Mutating a nanobody against a Micrococcales flavodoxin

The target was a flavodoxin from Micrococcales, with this sequence: MRVLVTVSSRHGGTAEIGRTVAQVLRDAGHEVTETDPDEVGGLEGVDAVVLGSSVYVGRLAAALRELVDRQAGRLAALPVWLFWSGPVGNPPLPAEEPDDVRAVARRVGAREVKCFPGRLQREELGLAERALVAMIEAEQGDFRDFADVEEWAAGIARDLSRPFRVSRG

The starting nanobody, numbered sequentially and not by an antibody scheme, was: QVQLVESGGGLVQAGGSLRLSCAASGYTSGIAAVGWYRQAPGKERELVAGIIFTLDKIYYADSVKGRFTISRDNAKNTVYLQMNSLKPEDTAVYYCAAILFDDLDPLYWGQGTQVTVSS

This is the structural model for those sequences.
């Protein structure tokens, strides 16, 4: 199948998760295109979509939200998976799925929404991000679990390889 | 663009109280968080209190815990800093700063309000 993987990442941590998803899908025999959300021109010829975004202060990245706004009808007609990355620290914050993630998932009819822990490296942060980190007293670290990412992506690959059936009652 | 205006500073005796206000105008729906900073003469600007609206998270520096309270008026674009049991060490210029959802690079600063605590 032809799969678009499109991920918005502020500092590269979420993009690395997206690259891992794409590689697992390719290894399973799917044709995968990786394109930044701002550069997605359309969804013609695309059989499935994986959307990914970092989340800061409870919001998906603007580029991803704008893609959803301009392509909502097409996305709702395709198999779509959504992942978000943002929880950092121990215990991770945010502790719960943001409303923004839930709204996008419903709008596009996402088959699954997955949260992956993120990465926090203070030297990569701008002034506002450093202020937010100070306010939540977050610990620096890389909390990502790429085995979990690979397992999730393998599930997508299997779902895309299965025959689809619609029951009629 | 966001504009911030601090008010409520002044001269007060040790043990007294002041309430600072940070009034926001412009693109206020984009504000994700507000912090109160202070800068004493010869010192660097330090974060003393903050509020992140979407996480219901309030932060206080150890030096002000139990004495300062940050709050927001639900009907207004105003964040307050109630400062009780003031000490001479609290003497500083107090600034509010805003953090936007979609522009996380700069902090948007007010012009500051002077607080002077006499012993």
């Amino acid at each position: 199948m032809r799969v678009l993987v499109t991920v918005s990442s502020r500092h590269g941590g979420t993009a690395e998760i997206g690259r891992t998803v794409a590689q697992v899908l390719r290894d399973a025999g799917h044709e995968v295109t990786e394109t930044d959300p701002d550069e997605v021109g359309g969804l013609e010829g695309v059989d499935a979509v994986v959307l990914g975004s970092s989340v800061y202060v409870g919001r998906l990245a603007a580029a991803l939200r704008e893609l959803v706004d301009r392509q909502a009808g097409r996305l709702a007609a395709l198999p779509v998976w959504l992942f978000w990355s943002g929880p950092v620290g121990n215990p991770p914050l945010p502790a719960e799925e943001p409303d923004d993630v839930r709204a996008v998932a419903r709008r596009v009819g996402a088959r699954e929404v997955k949260c992956f822990p993120g990465r926090l490296q203070r030297e990569e942060l701008g002034l506002a991000e450093r202020a937010l980190v100070a306010m939540i007293e977050a610990e620096q670290g890389d909390f990502r679990d790429f085995a979990d990412v690979e397992e999730w992506a393998a599930g997508i690959a299997r779902d895309l390889s299965r025959p689809f059936r619609v029951s009629r009652g | 663009q966001v504009q911030l205006v601090e008010s409520g500073g002044g001269l007060v005796q040790a043990g007294g109280s002041l309430r600072l206000s940070c009034a926001a105008s412009g693109y206020t729906s984009g504000i994700a968080a507000v912090g109160w900073y202070r800068q004493a003469p010869g010192k660097e600007r330090e974060l003393v209190a903050g509020i992140i609206f979407t996480l219901d998270k309030i932060y206080y520096a150890d030096s002000v815990k139990g004495r300062f309270t940050i709050s927001r008026d639900n009907a207004k674009n105003t964040v307050y800093l109630q400062m009780n049991s003031l000490k001479p060490e609290d003497t500083a210029v107090y600034y509010c700063a805003a953090i936007l959802f979609d522009d996380l690079d700069p902090l948007y600063w007010g012009q500051g309000t002077q607080v002077t605590v006499s012993s």

All structures and effects below came from a structural model, so they are plausible predictions that no experiment has checked.

The first variant put glutamate in place of Asp102, in the binder's CDR3, and predicted affinity was essentially unchanged. Both side chains formed a salt bridge with target Arg65, so the pairing seemed able to absorb an extra methylene group. The starting design remained the reference, the design on which each new variant was built and against which it was compared.

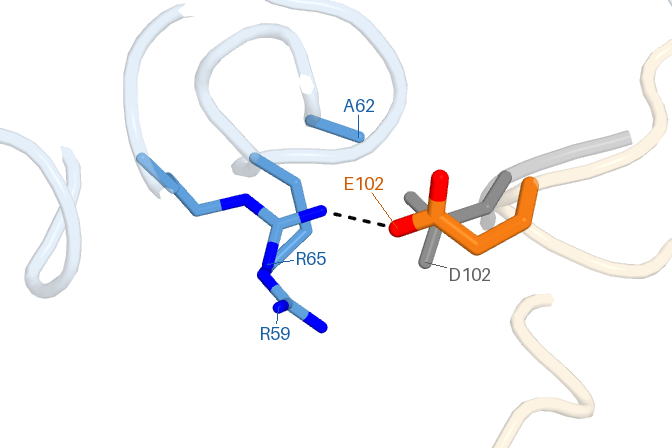
Glutamate in place of Asp102 near target Arg59, Ala62 and Arg65, with the old side chain gray, the new one orange and target residues blue. Each close-up shows one of several predicted models, with close polar atoms joined by dashes; some don't hold up in repeat predictions, and the text doesn't count them.

With tyrosine in place of Leu104 and isoleucine in place of Asp105, both in CDR3, computed binding went down. Leu104 had rested against target Arg10, Tyr56 and Glu129, whereas the tyrosine found no lasting partner. Ile105 touched those three residues and target Ala128, but could not replace the aspartate's salt bridge to Arg10. The bridge from binder Asp102 to target Arg65 also disappeared, as did nonpolar contacts made by binder Ala32 and Leu107, suggesting that the loop had shifted. Neither mutation was kept.

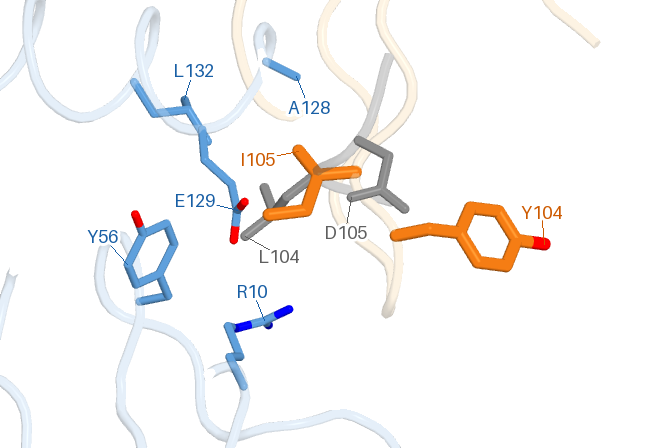
Tyrosine in place of Leu104 and isoleucine in place of Asp105, near target Arg10, Tyr56, Ala128 and Glu129.

Aspartate in place of Gly50 and alanine in place of Ile52, in CDR2, together with phenylalanine in place of Leu104, gave a far poorer predicted binder. The variant could not be placed reliably on the target and was dropped. Ile52 had covered target Leu132 and Met135, and Gly50 had grazed Met135. Removing hydrophobic bulk while adding a charge beside that greasy patch was a plausible cause, although no single mutation could be blamed.

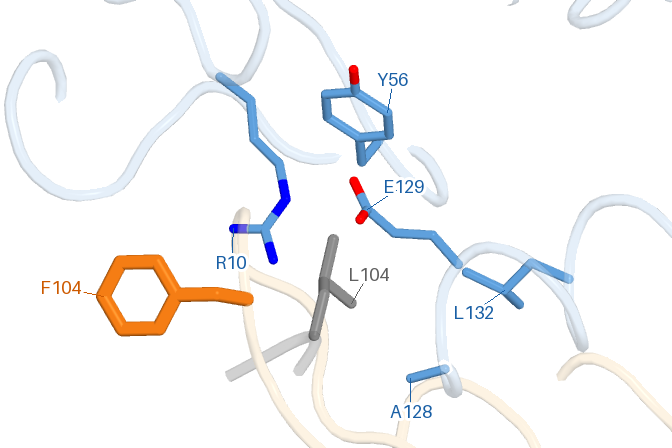
Phenylalanine in place of Leu104, overlaid on the reference pose near target Arg10, Tyr56, Glu129 and Leu132.

Tyrosine in place of Thr54 in CDR2, paired with tryptophan in place of Phe101 in CDR3, was predicted to impair binding. Thr54 had hydrogen bonded to the backbone of target Val57, and the tyrosine traded that bond for packing against Val57 and Gly58. The tryptophan met the same target residues as phenylalanine, Val57 and Arg59, and binder Ile52 gained a contact with target Ile136. These contacts did not clearly explain the decline. The reference stayed as it was.

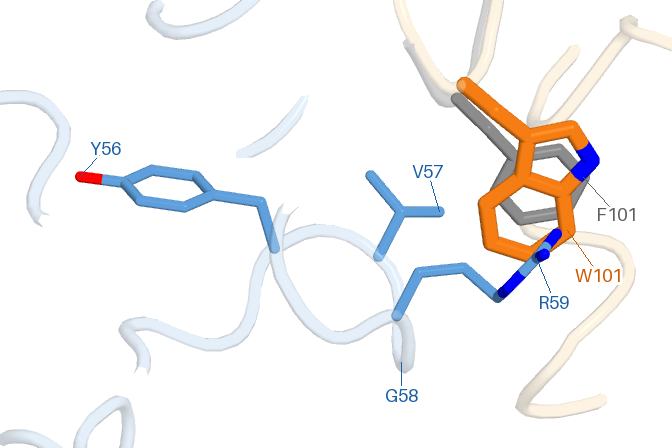
Tryptophan in place of Phe101, beside target Tyr56, Val57, Gly58 and Arg59.

Three CDR3 mutations, histidine in place of Phe101, phenylalanine in place of Leu104 and lysine in place of Leu107, left predicted affinity much lower. No trustworthy bound arrangement emerged, and the variant was set aside. In the reference, Phe101 lay on target Val57 and Arg59, and Leu107 on target Leu127 and Ala128. A polar ring and a charged amine probably suited those largely nonpolar contacts badly, though position 104 may also have contributed.

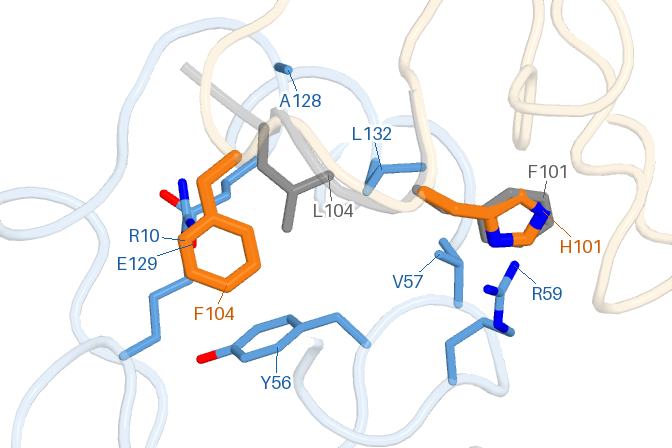
Histidine in place of Phe101 and phenylalanine in place of Leu104, overlaid on the reference pose near target Arg10, Tyr56, Val57 and Arg59.

Tryptophan in place of Tyr59, in CDR2, was predicted to improve binding. The tyrosine had leaned on target Met135 and Glu137. Tryptophan kept both contacts, extended to target Ala134 and hydrogen bonded to its backbone, while binder framework residue Leu47 gained a contact with target Ala131. An indole offers a broad face and an NH donor, a likely match for the end of a helix, where backbone carbonyls are often free. This variant became the reference.

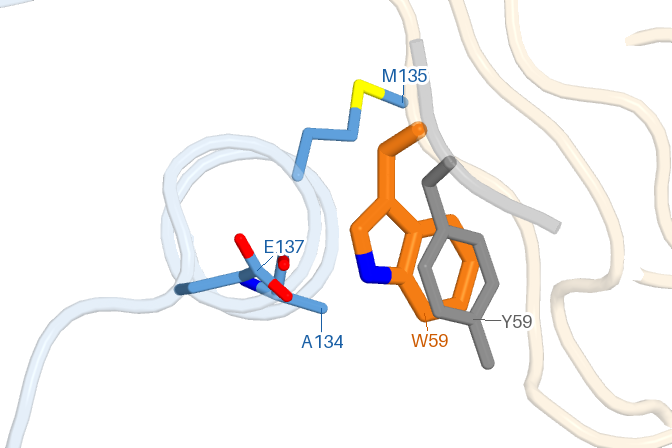
Tryptophan in place of Tyr59, beside target Ala134, Met135 and Glu137.

When tyrosine went in place of Gly35 in CDR1 and phenylalanine in place of Trp59, computed binding fell sharply. The complex was too uncertain for new contacts to be read. Phenylalanine has no side-chain donor to offer target Ala134, and Gly35 had sat just within reach of target Met135, where a large ring may have crowded the interface. Either change could have mattered, and both were discarded.

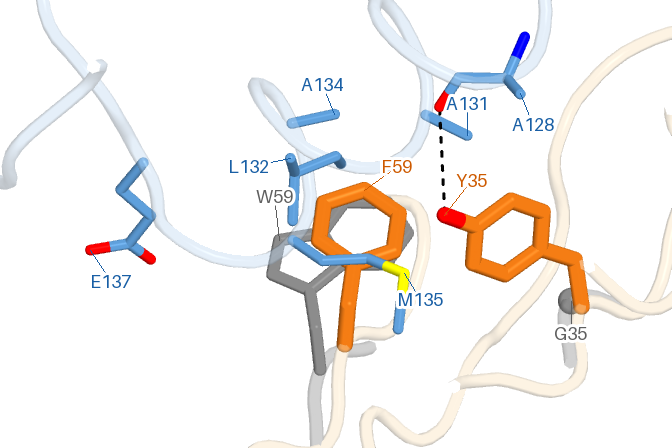
Tyrosine in place of Gly35 and phenylalanine in place of Trp59, with target Ala131, Leu132, Ala134, Met135 and Glu137.

Tryptophan in place of Leu104 with serine in place of Pro106, both in CDR3, made a better predicted binder. In the reference, Leu104 reached only target Arg10 and Tyr56. The tryptophan also covered target Val57, Glu129 and Leu132, and its main chain hydrogen bonded to the backbone of target Ala128 and Glu129. Position 106 only brushed Ala128 before and after. A large ring spanning the target's loops and helix seemed the likelier source of the gain, though removing proline may have helped CDR3 settle. Both mutations were carried forward.

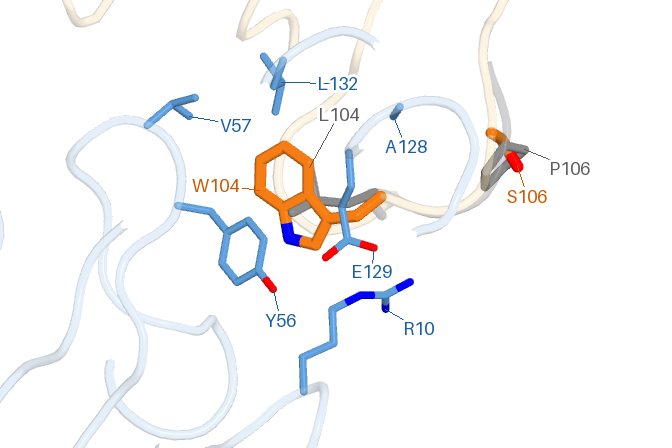
Tryptophan in place of Leu104 and serine in place of Pro106, with target Arg10, Tyr56, Val57, Ala128, Glu129 and Leu132.

Serine in place of Gly30 in CDR1, leucine in place of Lys57 in CDR2 and proline in place of Trp104 were together predicted to be severely damaging. The variant had no dependable binding geometry and was not kept. Proline removed the ring that had spread from target Arg10 to Leu132, and it also lacks a backbone NH, making it the chief suspect. By comparison, Lys57 had touched only target Ile136, and Gly30 had made no consistent contact.

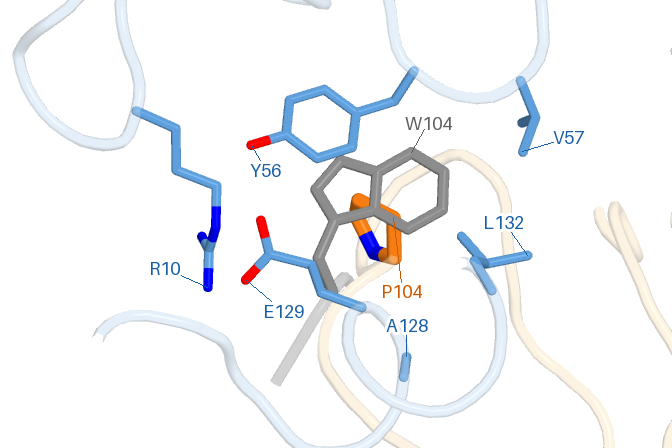
Proline in place of Trp104, overlaid on the reference pose near target Arg10, Tyr56, Ala128 and Glu129.

Serine in place of Gly30 and isoleucine in place of Val34, in CDR1, were combined with arginine in place of Lys57, and predicted affinity was higher. Ser30 made no stable contact, and position 34 still only skimmed target Met135. The arginine kept lysine's contact with target Ile136, and added hydrogen bonds to the backbone of Met135 and Ile136 and a salt bridge with target Glu137. A guanidinium group can serve several acceptors at once, which probably explained the gain, although it was not tried alone. All three mutations entered the reference.

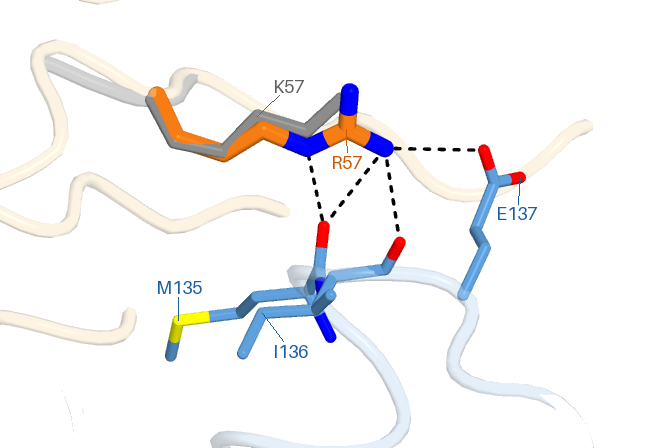
Arginine in place of Lys57, beside target Met135, Ile136 and Glu137.

Lysine in place of Ile52 plus alanine in place of Trp104 sent computed binding steeply down. The variant yielded no credible complex and was rejected. Ile52 had by then been nestled among target Val57, Leu132, Met135 and Ile136, an unfavorable setting for a charge. Alanine, meanwhile, could cover little of the surface that tryptophan had occupied, so two hydrophobic anchors were probably lost together.

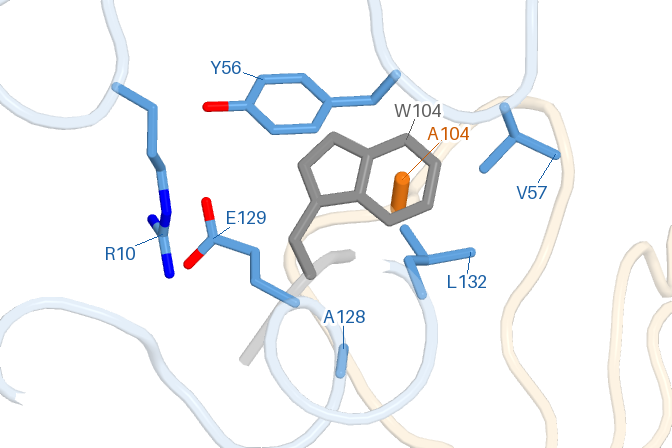
Alanine in place of Trp104, with target Arg10, Tyr56, Val57 and Leu132.

A CDR3 variant with valine in place of Ile99, alanine in place of Asp102 and tyrosine in place of Trp104 was a poorer predicted binder. Valine still touched target Ala128 and Leu132. Tyrosine kept tryptophan's packing partners and the backbone bond to target Glu129, though not the one to Ala128. Alanine gave up the salt bridge to target Arg65 and most of the contact with target Ala62. That lost charge pair was a reasonable suspect, but the smaller changes may have added up. The reference was retained.

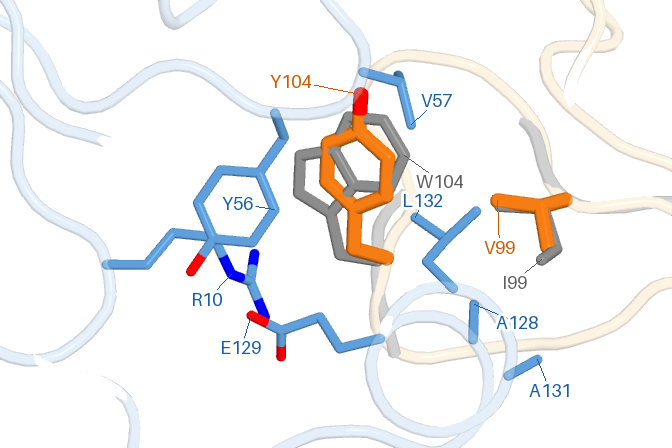
Valine in place of Ile99 and tyrosine in place of Trp104, with target Tyr56, Ala128, Glu129 and Leu132.

Leucine in place of Arg57 and asparagine in place of Ile99 were predicted to impair binding greatly. Leucine still met target Ile136 but lost arginine's hydrogen bonds and salt bridge. Asparagine bonded to the backbone of target Ala128, yet set a polar amide against target Leu132. Elsewhere, binder Trp104 lost its backbone bonds, and binder Trp59 gained a hydrogen bond to target Glu137 while losing its packing on Ala134. The new bonds apparently fell well short of compensating, and neither mutation was adopted.

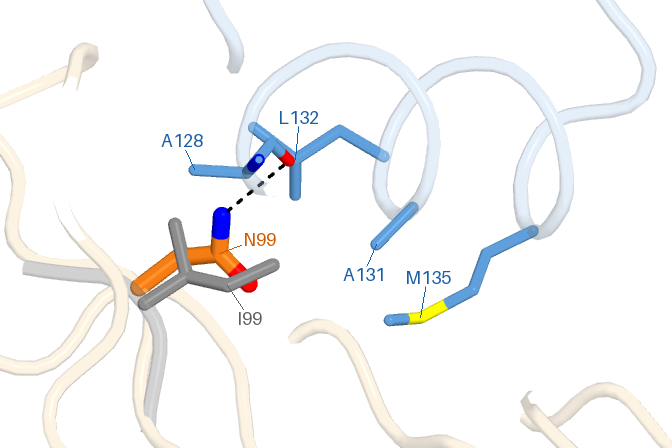
Asparagine in place of Ile99, beside target Ala128, Ala131, Leu132 and Met135.

With methionine in place of Ile51 in CDR2, and histidine in place of Phe101 and alanine in place of Asp103 in CDR3, predicted affinity was far lower. The contacts did not account for this. Positions 51 and 103 remained marginal, near target Met135 and Ala128 respectively, and histidine met target Val57 and Arg59 as phenylalanine had. Its greater polarity, or altered loop stability, might have been responsible. The variant was dropped.

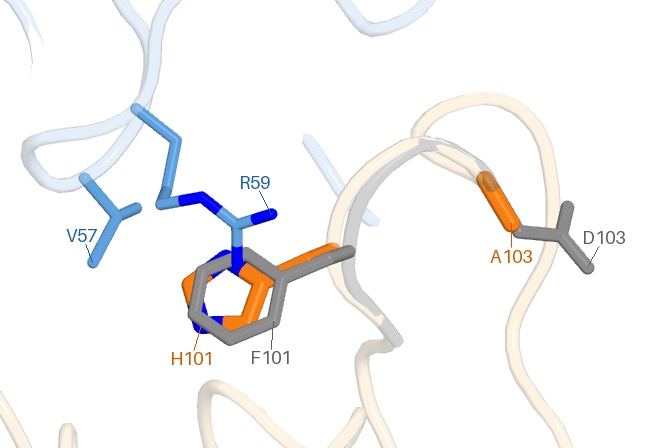
Histidine in place of Phe101 and alanine in place of Asp103, with target Val57 and Arg59.

Glutamate in place of Ile99, on its own, was predicted to be highly damaging. The isoleucine had sat against Ala128 and Leu132 on the target helix, and with glutamate the nanobody no longer had a well-defined position on the target. The likely reason was the cost of stripping water from a carboxylate against a nonpolar surface. Ile99 stayed.

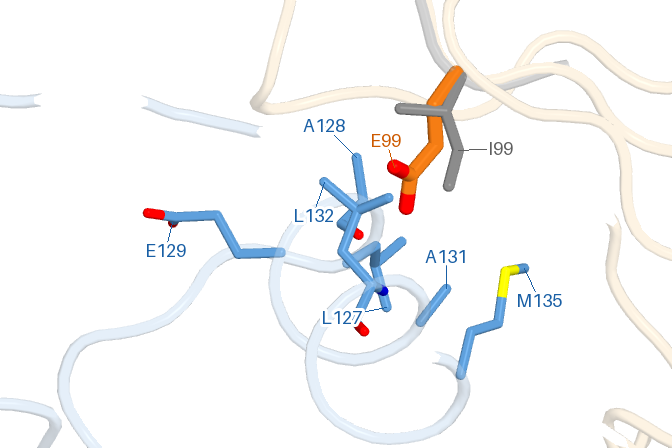
Glutamate in place of Ile99, overlaid on the reference pose near target Ala128, Glu129, Ala131 and Leu132.

Proline in place of Thr54 with tyrosine in place of Trp104 was predicted to be tolerated, leaving computed binding about level. Proline lost the hydrogen bond to target Val57 and hardly reached that residue, while tyrosine reproduced tryptophan's packing and its backbone bonds to target Ala128 and Glu129. This suggested that the threonine's bond was dispensable, and that tyrosine could serve at 104 in this loop, unlike in the earlier one carrying Ile105. The reference did not change.

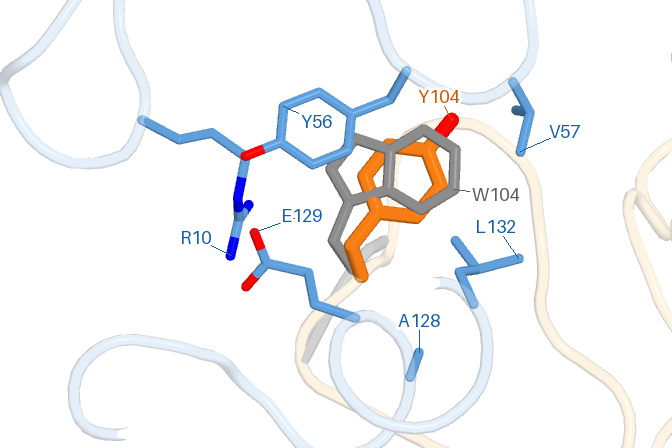
Tyrosine in place of Trp104, with target Arg10, Tyr56, Val57, Ala128, Glu129 and Leu132.

The best design overall carried Ser30, Ile34, Arg57, Trp59, Trp104 and Ser106. It was a far better predicted binder than the start, with a confidently modelled interface. Its sequence was: QVQLVESGGGLVQAGGSLRLSCAASGYTSSIAAIGWYRQAPGKERELVAGIIFTLDRIWYADSVKGRFTISRDNAKNTVYLQMNSLKPEDTAVYYCAAILFDDWDSLYWGQGTQVTVSS

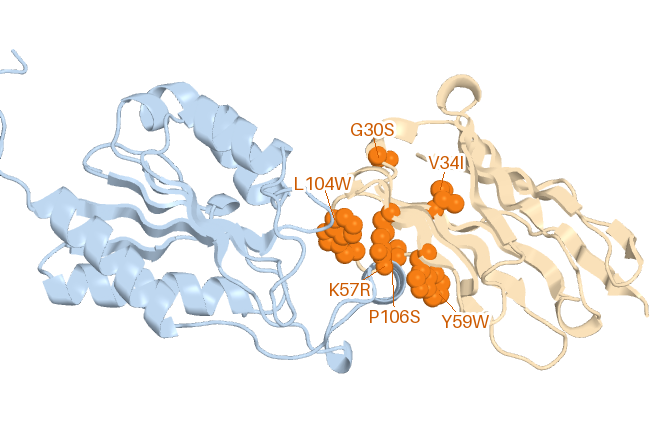
The whole final complex, with the target pale blue, the binder pale orange and side chains that differ from the start as orange spheres.

Taken together, the predictions favored a binder that covered the target's hydrophobic surface around Val57, Ala128, Leu132, Met135 and Ile136. Binder Ile52, Ile99 and Leu107 supplied aliphatic packing, supported by Leu47 and Leu55, with Phe101 lying over target Val57 and Arg59. Binder position 104 did best with a large aromatic ring, tryptophan or in a suitable loop tyrosine, and with its backbone bonded to the target helix.

Around that core, the predictions favored well-placed polar groups on the binder: tryptophan at 59 for the backbone of target Ala134, arginine at 57 for target Glu137 and the adjacent backbone, either acidic residue at 102 for target Arg65, and aspartate at 105 for target Arg10. The clearest thing to avoid was a negative charge at binder position 99. On the weaker evidence of combined mutations, the predictions also disfavored charged or polar replacements elsewhere in the core, small side chains at 52 or 104, a bulky one at 35, and the loss of the surrounding salt bridges.